# Designing a nanobody against a HigB family toxin

The target is a type II toxin-antitoxin system HigB family toxin from Cyanobacteriota.

Target sequence: MRLIAIAKLREAASNYPDVSNQIEDFYRTLKIVDWQNLIDVQKTFFSAEAVGNFTVINIKGNKYRLILDINYQKQLVFFKYFLTHAEYSKDKWKNDSHYQS

Starting nanobody, numbered sequentially along the chain: EVQLVESGGGVVQPGGSLRLSCAASGFTFSDSSMYWYRQAAGIERELIASIYSGGGTYYVKSVKGRFTISRDNSENTMYLQMNSLRAEDTGLYYCAKSKLNIDIIPTGRLRALLYWGQGTLVTVSS

Computed backbone of the complex, before any changes:
């Protein structure tokens, strides 16, 4: 699948020096997969869950959340948010206009 | 150089037990996700169990409750305790190490992201 855009994900993660390798490894993994649905995502990343219209994946154990908008038909993955567990739990990312529409 | 050496395979009757070992070298073992795969004749290698650097584990449905993956970071060794063995457990058992530092379930094409051992043969004969 294709990530839109890796540069924005790298920028969002740049505030967290301990996660750089995991972000690059996520990108390497994403280039290999052809997920057709959430079950396929969960077969790659066990922690993956659907929350509204988004898919949430844990990065580096429970420290970070990667929030994605996945278009399975076009094979595109849109980066939305990269958050600490604490920031994720505040639910401010649910204010995104695409979360429920 | 990454090296993975499996041992402990053999012939066992149904209902029996075996313990496999994987001796690892050439990398920081405690930081690595490790895997057991098996290959029956004429079939591709299939993931059966994972152990992650943080100690989390994953098992496929067919072995869950019968097999236990573990690691000893002081000995750079991973283990697979196999109990209640069945004829369908017969195959070559491979130790594998992730090339990545992210926790994945490396199935299908993602197996290209692994380093492999040579395999140890397990035969469950009725």
């Amino acid at each position: 699948m294709r990530l839109i855009a890796i540069a924005k994900l790298r920028e969002a993660a740049s505030n967290y020096p301990d996660v750089s390798n995991q972000i690059e490894d996520f990108y390497r993994t994403l280039k290999i997969v052809d997920w057709q649905n959430l079950i396929d995502v969960q077969k790659t990343f066990f922690s993956a869950e659907a929350v509204g219209n988004f898919t949430v994946i844990n990065i580096k154990g429970n420290k970070y959340r990667l929030i994605l908008d996945i278009n399975y038909q076009k094979q595109l993955v849109f980066f939305k948010y990269f958050l600490t567990h604490a920031e994720y739990s505040k639910d401010k990312w649910k204010n995104d206009s695409h979360y429920q529409s | 150089e990454v090296q993975l050496v499996e041992s402990g395979g053999g012939v066992v009757q149904p209902g029996g037990s075996l313990r496999l070992s994987c001796a690892a070298s050439g990398f920081t073992f405690s930081d690595s996700s490790m895997y057991w795969y098996r290959q029956a004749a004429g079939i591709e290698r299939e993931l059966i169990a994972s152990i992650y650097s943080g100690g989390g584990t994953y098992y496929v449905k067919s072995v869950k409750g019968r097999f236990t993956i573990s690691r000893d970071n002081s000995e750079n060794t991973m283990y697979l305790q196999m109990n209640s063995l069945r004829a369908e457990d017969t195959g070559l058992y491979y130790c594998a190490k992730s090339k990545l530092n992210i926790d994945i379930i490396p199935t299908g094409r993602l197996r290209a992201l692994l380093y492999w051992g040579q395999g140890t043969l397990v035969t469950v004969s009725s």

All structures and effects of mutations described here are computed predictions rather than measurements.

## CDR3 along the target's helix

What is mutating the binder's leucine 100 to serine predicted to do to engagement, given that this CDR3 leucine rests against the target's helix at Asp25 and Arg28?

It probably weakens engagement greatly. No reliable bound arrangement emerges, so it is only an inference that serine is too small to cover this patch. The starting design remains the template, the best design so far, on which mutations are made.

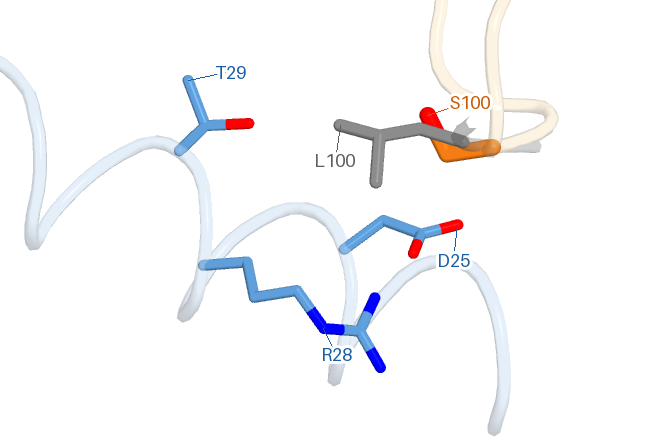
Leucine 100 to serine, with the old side chain in gray, the new one in orange, and the target's Asp25, Arg28 and Thr29 in blue. Only one of the repeated predictions is pictured each time, with dashes for its possible hydrogen bonds; only those that persist from model to model count as bonds in the text.

What are leucine 100 to tyrosine and arginine 109 to serine likely to do to binding? Leu100 lies on the target's Asp25 and Arg28, while Arg109 hydrogen-bonds to the target's Ile32 backbone and forms a salt bridge with its Asp34.

They are predicted to diminish it, and the template stays. Tyr100 keeps the leucine's partners, but Ser109 only grazes Ile32. The lost polar links are a plausible cause, though the two mutations cannot be separated here.

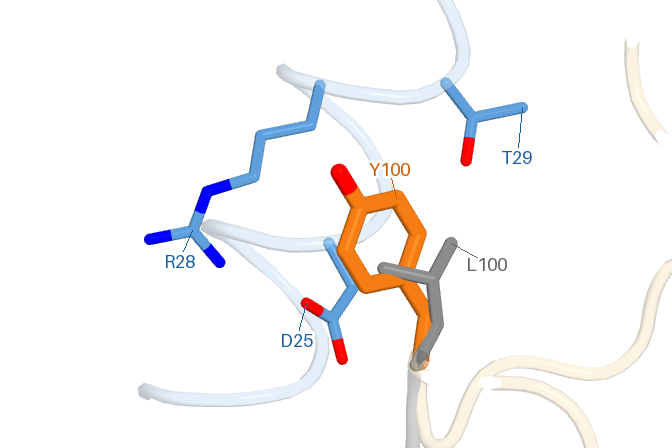
Leucine 100 to tyrosine, beside the target's Asp25, Arg28 and Thr29.

Is there any binding penalty from isoleucine 102 to methionine, where the binder nestles against the target's Asp25, Phe26 and Phe45?

Yes, a penalty is predicted, so Ile102 stays. Met102 touches the same residues, and the contacts do not explain the loss. Its more flexible chain may cost more to hold in place.

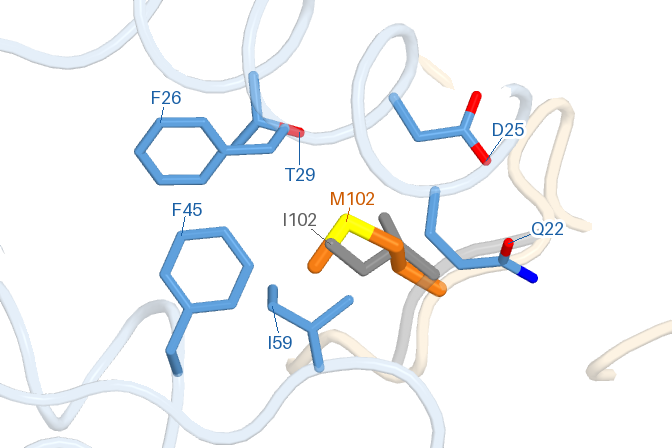
Isoleucine 102 to methionine, among target residues including Asp25, Phe26 and Phe45.

Does isoleucine 102 to leucine, in that same spot against the target's Asp25, Phe26 and Phe45, reduce the binder's hold?

No, the modelled hold is about the same, and the template is unchanged. Leu102 keeps those contacts and also reaches the target's Gln22, without evident benefit. This aromatic patch seems to prefer a branched aliphatic side chain to methionine's unbranched one.

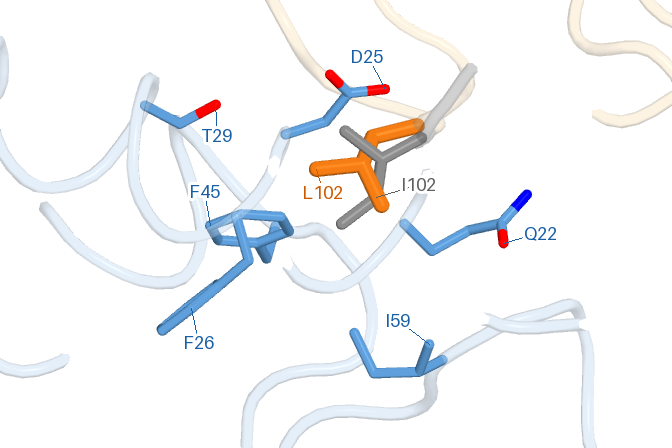
Isoleucine 102 to leucine, near the target's Gln22, Asp25, Phe26 and Phe45.

Imagine a design with leucine 100 to threonine and arginine 109 to glycine. The leucine covers the target's Asp25 and Arg28, and the arginine bonds to its Ile32 and Asp34. How would affinity compare with the template's?

Predicted affinity is lower, and neither mutation is kept. Thr100 meets Asp25 but no longer Arg28, while Gly109 has no side chain for a salt bridge and merely brushes Ile32. Either loss could contribute.

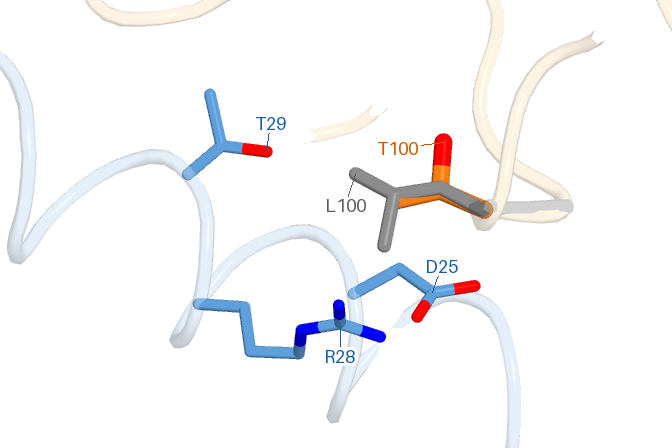
Leucine 100 to threonine, with the target's Asp25, Arg28 and Thr29.

## The rim of the interface and the target's loops

Would a design with threonine 107 to aspartate outcompete the template? This CDR3 threonine makes only glancing contact with the target's Lys43.

Yes, it is predicted to, and it becomes the template. Asp107 has no lasting target contact, but the binder's Asn101 gains a backbone hydrogen bond to the target's Gln22. The benefit may be indirect, since aspartate often suits turns better than threonine does.

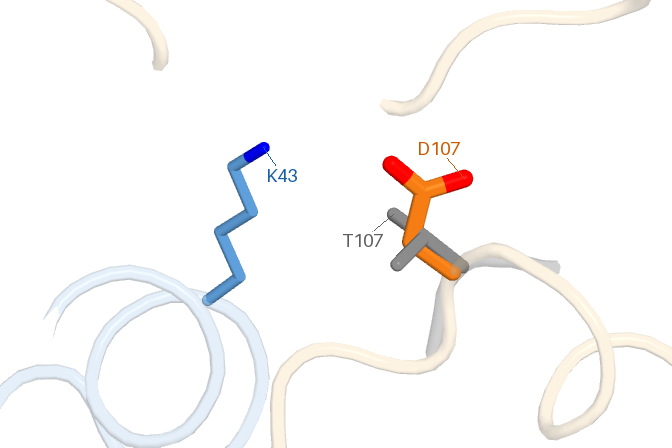
Threonine 107 to aspartate, near the target's Lys43.

What consequence for engagement is expected from aspartate 103 to proline with leucine 113 to phenylalanine? Asp103 skims the target's Gln22, Thr44, Phe45 and Gly61, and Leu113 leans on its Ile32.

Weaker engagement is expected, so the template stands. Pro103 lightly touches the target's Thr44, Phe45 and Phe46, and Phe113 reaches its Arg28 as well as Ile32. The binder's Ile105, however, loses Phe46. Either the rigid proline or the larger ring might shift the loop.

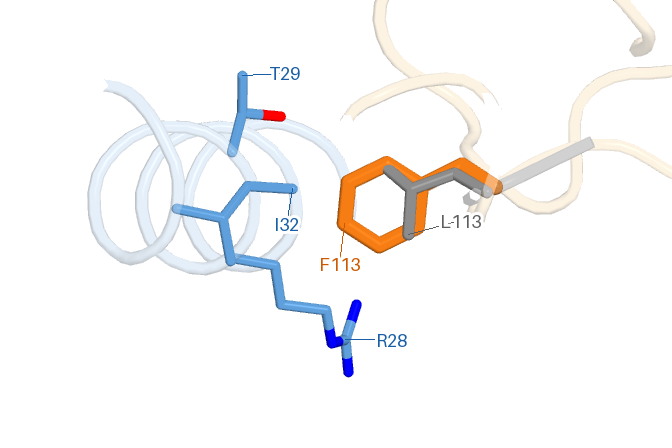
Leucine 113 to phenylalanine, beside the target's Arg28, Thr29 and Ile32.

What is threonine 57 to isoleucine, paired with arginine 109 to serine, likely to do to binding? Thr57, in CDR2, just reaches the target's Phe46, while Arg109 links to its Ile32 and Asp34.

The pair is predicted to diminish binding and is dropped. Ile57 finds no stable partner, and Ser109 retains only a faint touch on Ile32. The binder also loses Asn101's bond to the target's Gln22 and Ile105's contact with Phe46. Removing the arginine is again a suspect, though not an isolated one.

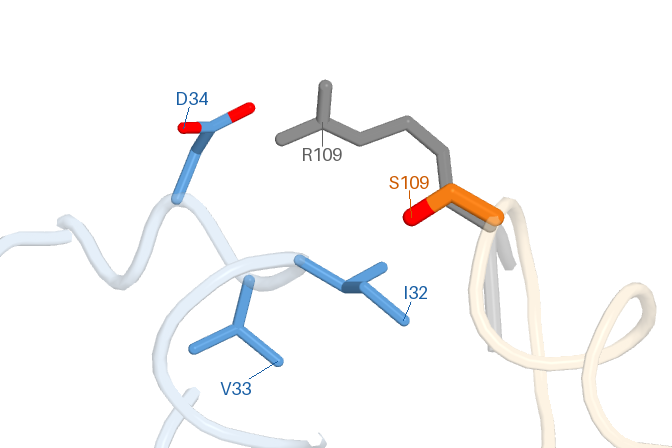
Arginine 109 to serine, with the target's Ile32, Val33 and Asp34.

Is there a binding penalty from leucine 100 to valine with leucine 110 to alanine? The first leucine sits on the target's Asp25 and Arg28, the second on its Thr29, Ile32 and Val33.

Yes, the predicted penalty is large, and both leucines stay. This design cannot be placed on the target with confidence. Shortening both side chains plausibly removes too much nonpolar surface, but each one's share is unknown.

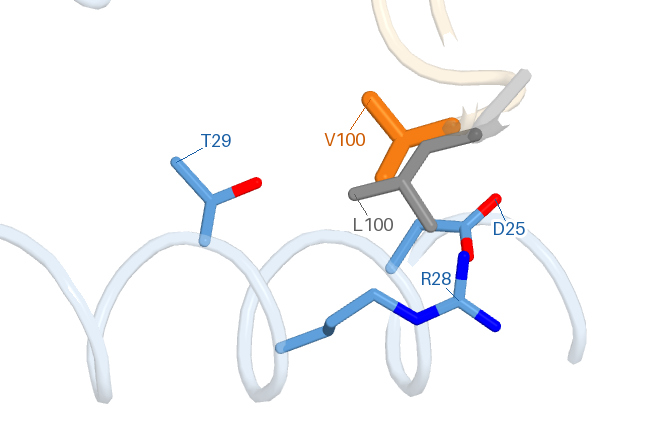
Leucine 100 to valine, near the target's Asp25, Arg28 and Thr29.

Do serine 33 to methionine and aspartate 103 to glutamate together reduce the binder's hold? Its Ser33, in CDR1, has no persistent target contact, and its Asp103 only skirts the target's Gln22, Thr44, Phe45 and Gly61.

No, the modelled hold becomes firmer, and both mutations join Asp107 in the template. Glu103 hydrogen-bonds to the backbone of Gly61, probably because its extra methylene brings that loop within reach. Met33 makes no regular target contact, but an indirect contribution cannot be excluded.

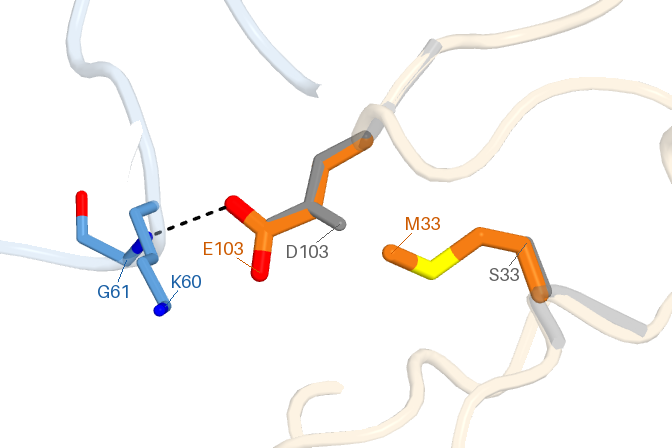
Aspartate 103 to glutamate and serine 33 to methionine, with the target's Lys60 and Gly61.

## CDR3 around the target's Asp34 and Thr44

Suppose a design differs from the template only by arginine 109 to tryptophan. The arginine lies against the target's Ile32, hydrogen-bonds to its backbone and pairs with the target's Asp34. How would affinity compare?

Computed affinity is far lower, so Arg109 stays. There is no trustworthy complex to inspect, but a bulky, neutral ring cannot form the salt bridge, which suggests that size is no substitute for arginine's chemistry.

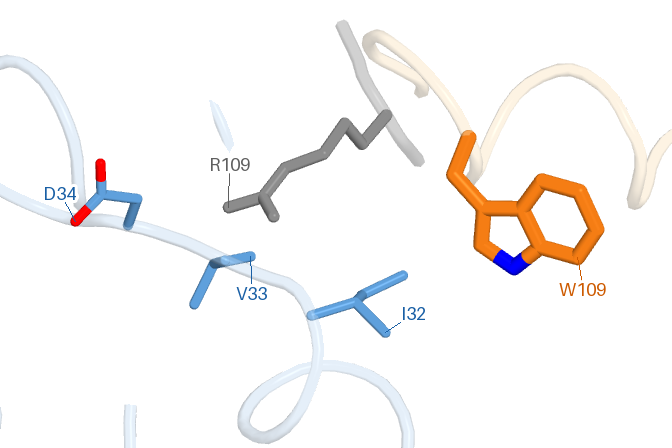
Arginine 109 to tryptophan, beside the target's Ile32, Val33 and Asp34.

Would leucine 100 to tryptophan with arginine 109 to serine outcompete the template, in which Leu100 rests on the target's Asp25 and Arg109 engages its Ile32 and Asp34?

No, this design is predicted to lose by a wide margin and is set aside. Its position on the target is uncertain. Tryptophan may crowd the helix, although the missing arginine could be enough to explain the result.

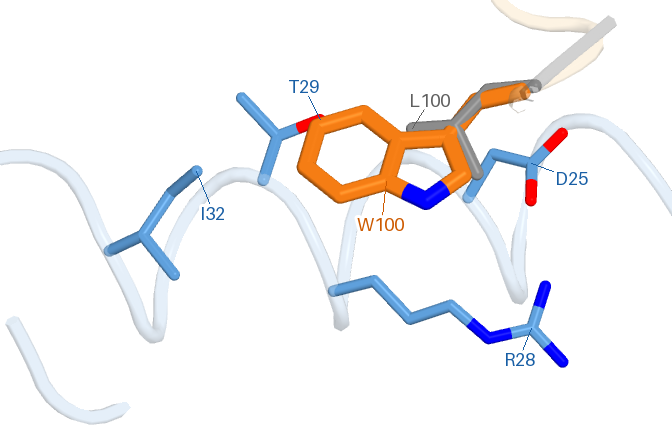
Leucine 100 to tryptophan, with the target's Asp25, Arg28, Thr29 and Ile32.

How should isoleucine 105 to tyrosine with arginine 109 to valine affect engagement? Ile105 lies against the target's Lys43 and Phe46 and shares a backbone-to-backbone hydrogen bond with its Thr44, while Arg109 holds its Ile32 and Asp34.

Much weaker engagement is predicted, and the template stays. Tyr105 keeps Lys43 and the backbone bond but loses Phe46, and Val109 hardly reaches Ile32. The binder's Glu103, Ile104 and Leu110 also lose their links to the target's Gly61, Thr44 and Thr29, respectively. Together the mutations appear to unsettle much of CDR3.

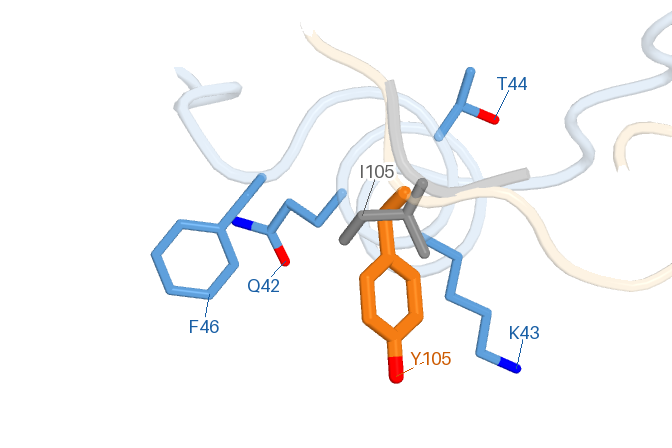
Isoleucine 105 to tyrosine, near the target's Gln42, Lys43, Thr44 and Phe46.

What is isoleucine 104 to valine likely to do to binding, given that the isoleucine presses against the target's Thr44 and Phe45?

It is predicted to diminish binding sharply, so Ile104 is retained. Val104 still meets Phe45 but loses Thr44. Valine is only one carbon smaller, which suggests that this site needs to be filled closely.

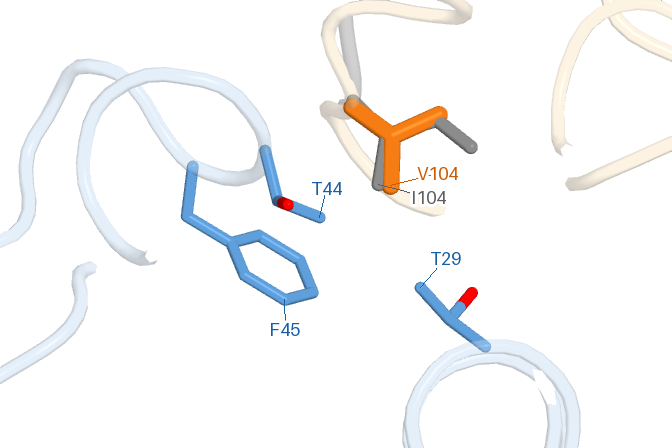
Isoleucine 104 to valine, with the target's Thr29, Thr44 and Phe45.

## The base and middle of CDR3

Is there any binding penalty from lysine 99 to proline with leucine 114 to aspartate? Neither original binder residue touches the target consistently.

Yes, a severe one is predicted, and both mutations are discarded. No dependable binding arrangement is found, and lost direct contacts cannot explain why. Proline's backbone restriction or a charge in place of leucine might disturb the shape of CDR3.

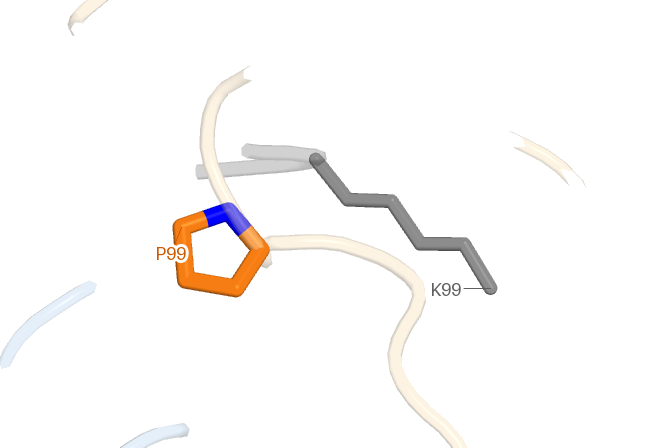
Lysine 99 to proline, laid onto the template's pose, with no target residue close enough to draw.

Does arginine 109 to alanine, on its own, reduce the hold where the arginine bonds to the target's Ile32 backbone and Asp34?

Yes, the modelled hold is greatly reduced, and the template keeps Arg109. Ala109 only grazes Ile32. Although the binder's Ile104 gains the target's Thr29, its Asn101, Glu103 and Ile105 lose their links to the target's Gln22, Gly61 and Lys43, respectively. Alanine adds no bulk, so the arginine itself seems to matter, perhaps by anchoring the loop.

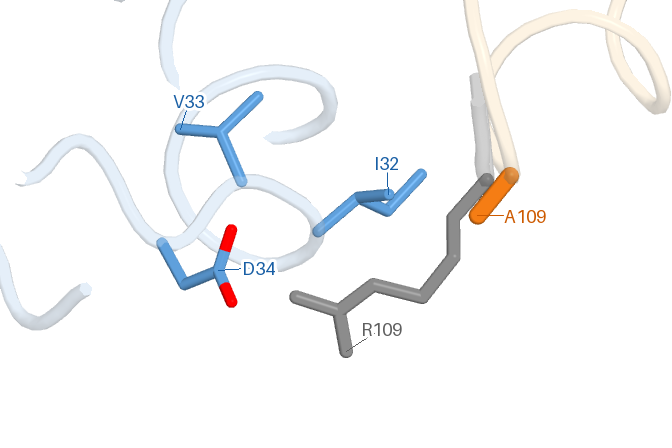
Arginine 109 to alanine, beside the target's Ile32, Val33 and Asp34.

Imagine a design that differs only by aspartate 107 to glycine, at a binder position with no lasting target contact. How would its affinity compare?

Its predicted affinity is higher, and it becomes the template. Gly107 has no steady partner either, so its contacts do not explain the gain. That aspartate improves on threonine, and glycine on aspartate, suggests backbone freedom matters more here than charge.

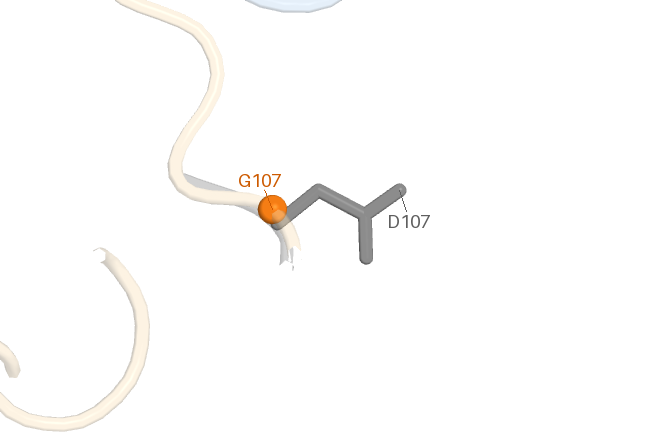
Aspartate 107 to glycine, with no target residue near enough to show.

## The whole interface

This Gly107 design is the best overall and is predicted to bind far better than the starting nanobody. Its net mutations are serine 33 to methionine, aspartate 103 to glutamate and threonine 107 to glycine.

Final sequence: EVQLVESGGGVVQPGGSLRLSCAASGFTFSDSMMYWYRQAAGIERELIASIYSGGGTYYVKSVKGRFTISRDNSENTMYLQMNSLRAEDTGLYYCAKSKLNIEIIPGGRLRALLYWGQGTLVTVSS

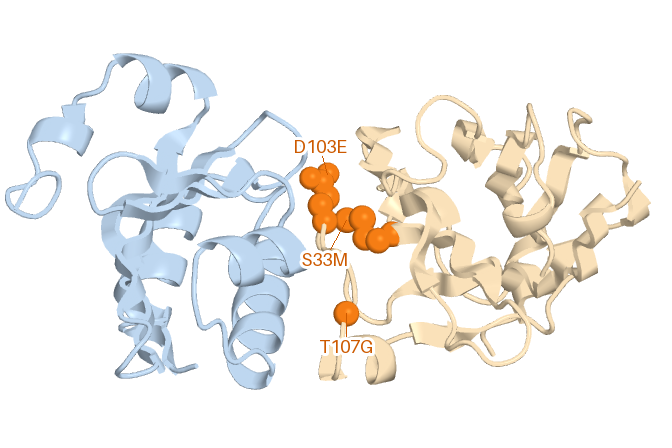
The final complex, with the target in pale blue, the binder in pale orange and the side chains that differ from the start as orange spheres.

What does this target want from a binder?

The predictions favor a CDR3 rich in branched, nonpolar side chains. The binder's Leu100 covers the target's Asp25 and Arg28, and isoleucine or leucine at 102 fits against the target's Phe26 and Phe45. The binder's Ile104 and Ile105 line the target from Lys43 to Phe46, with its CDR2 residues Tyr52 and Tyr58 also resting on Phe46. Its Leu110 and Leu113 cover the area around the target's Ile32.

They also favor well-placed polar links: arginine at binder position 109 for the target's Ile32 backbone and Asp34, and backbone hydrogen bonds from the binder's Asn101 and Ile105 to the target's Asp25 and Thr44. Glutamate at 103 reaches the target's Lys60 and Gly61, though its benefit is seen only together with the binder's Met33. Glycine is the best residue tried at 107.

The predictions argue against replacing the binder's Arg109, shortening Ile104, or placing serine at 100 or methionine at 102. Paired mutations, where blame is less certain, also counsel caution about other replacements for Leu100, prolines in CDR3, aromatic rings at 105 or 113, a smaller residue at 110 and a negative charge at 114.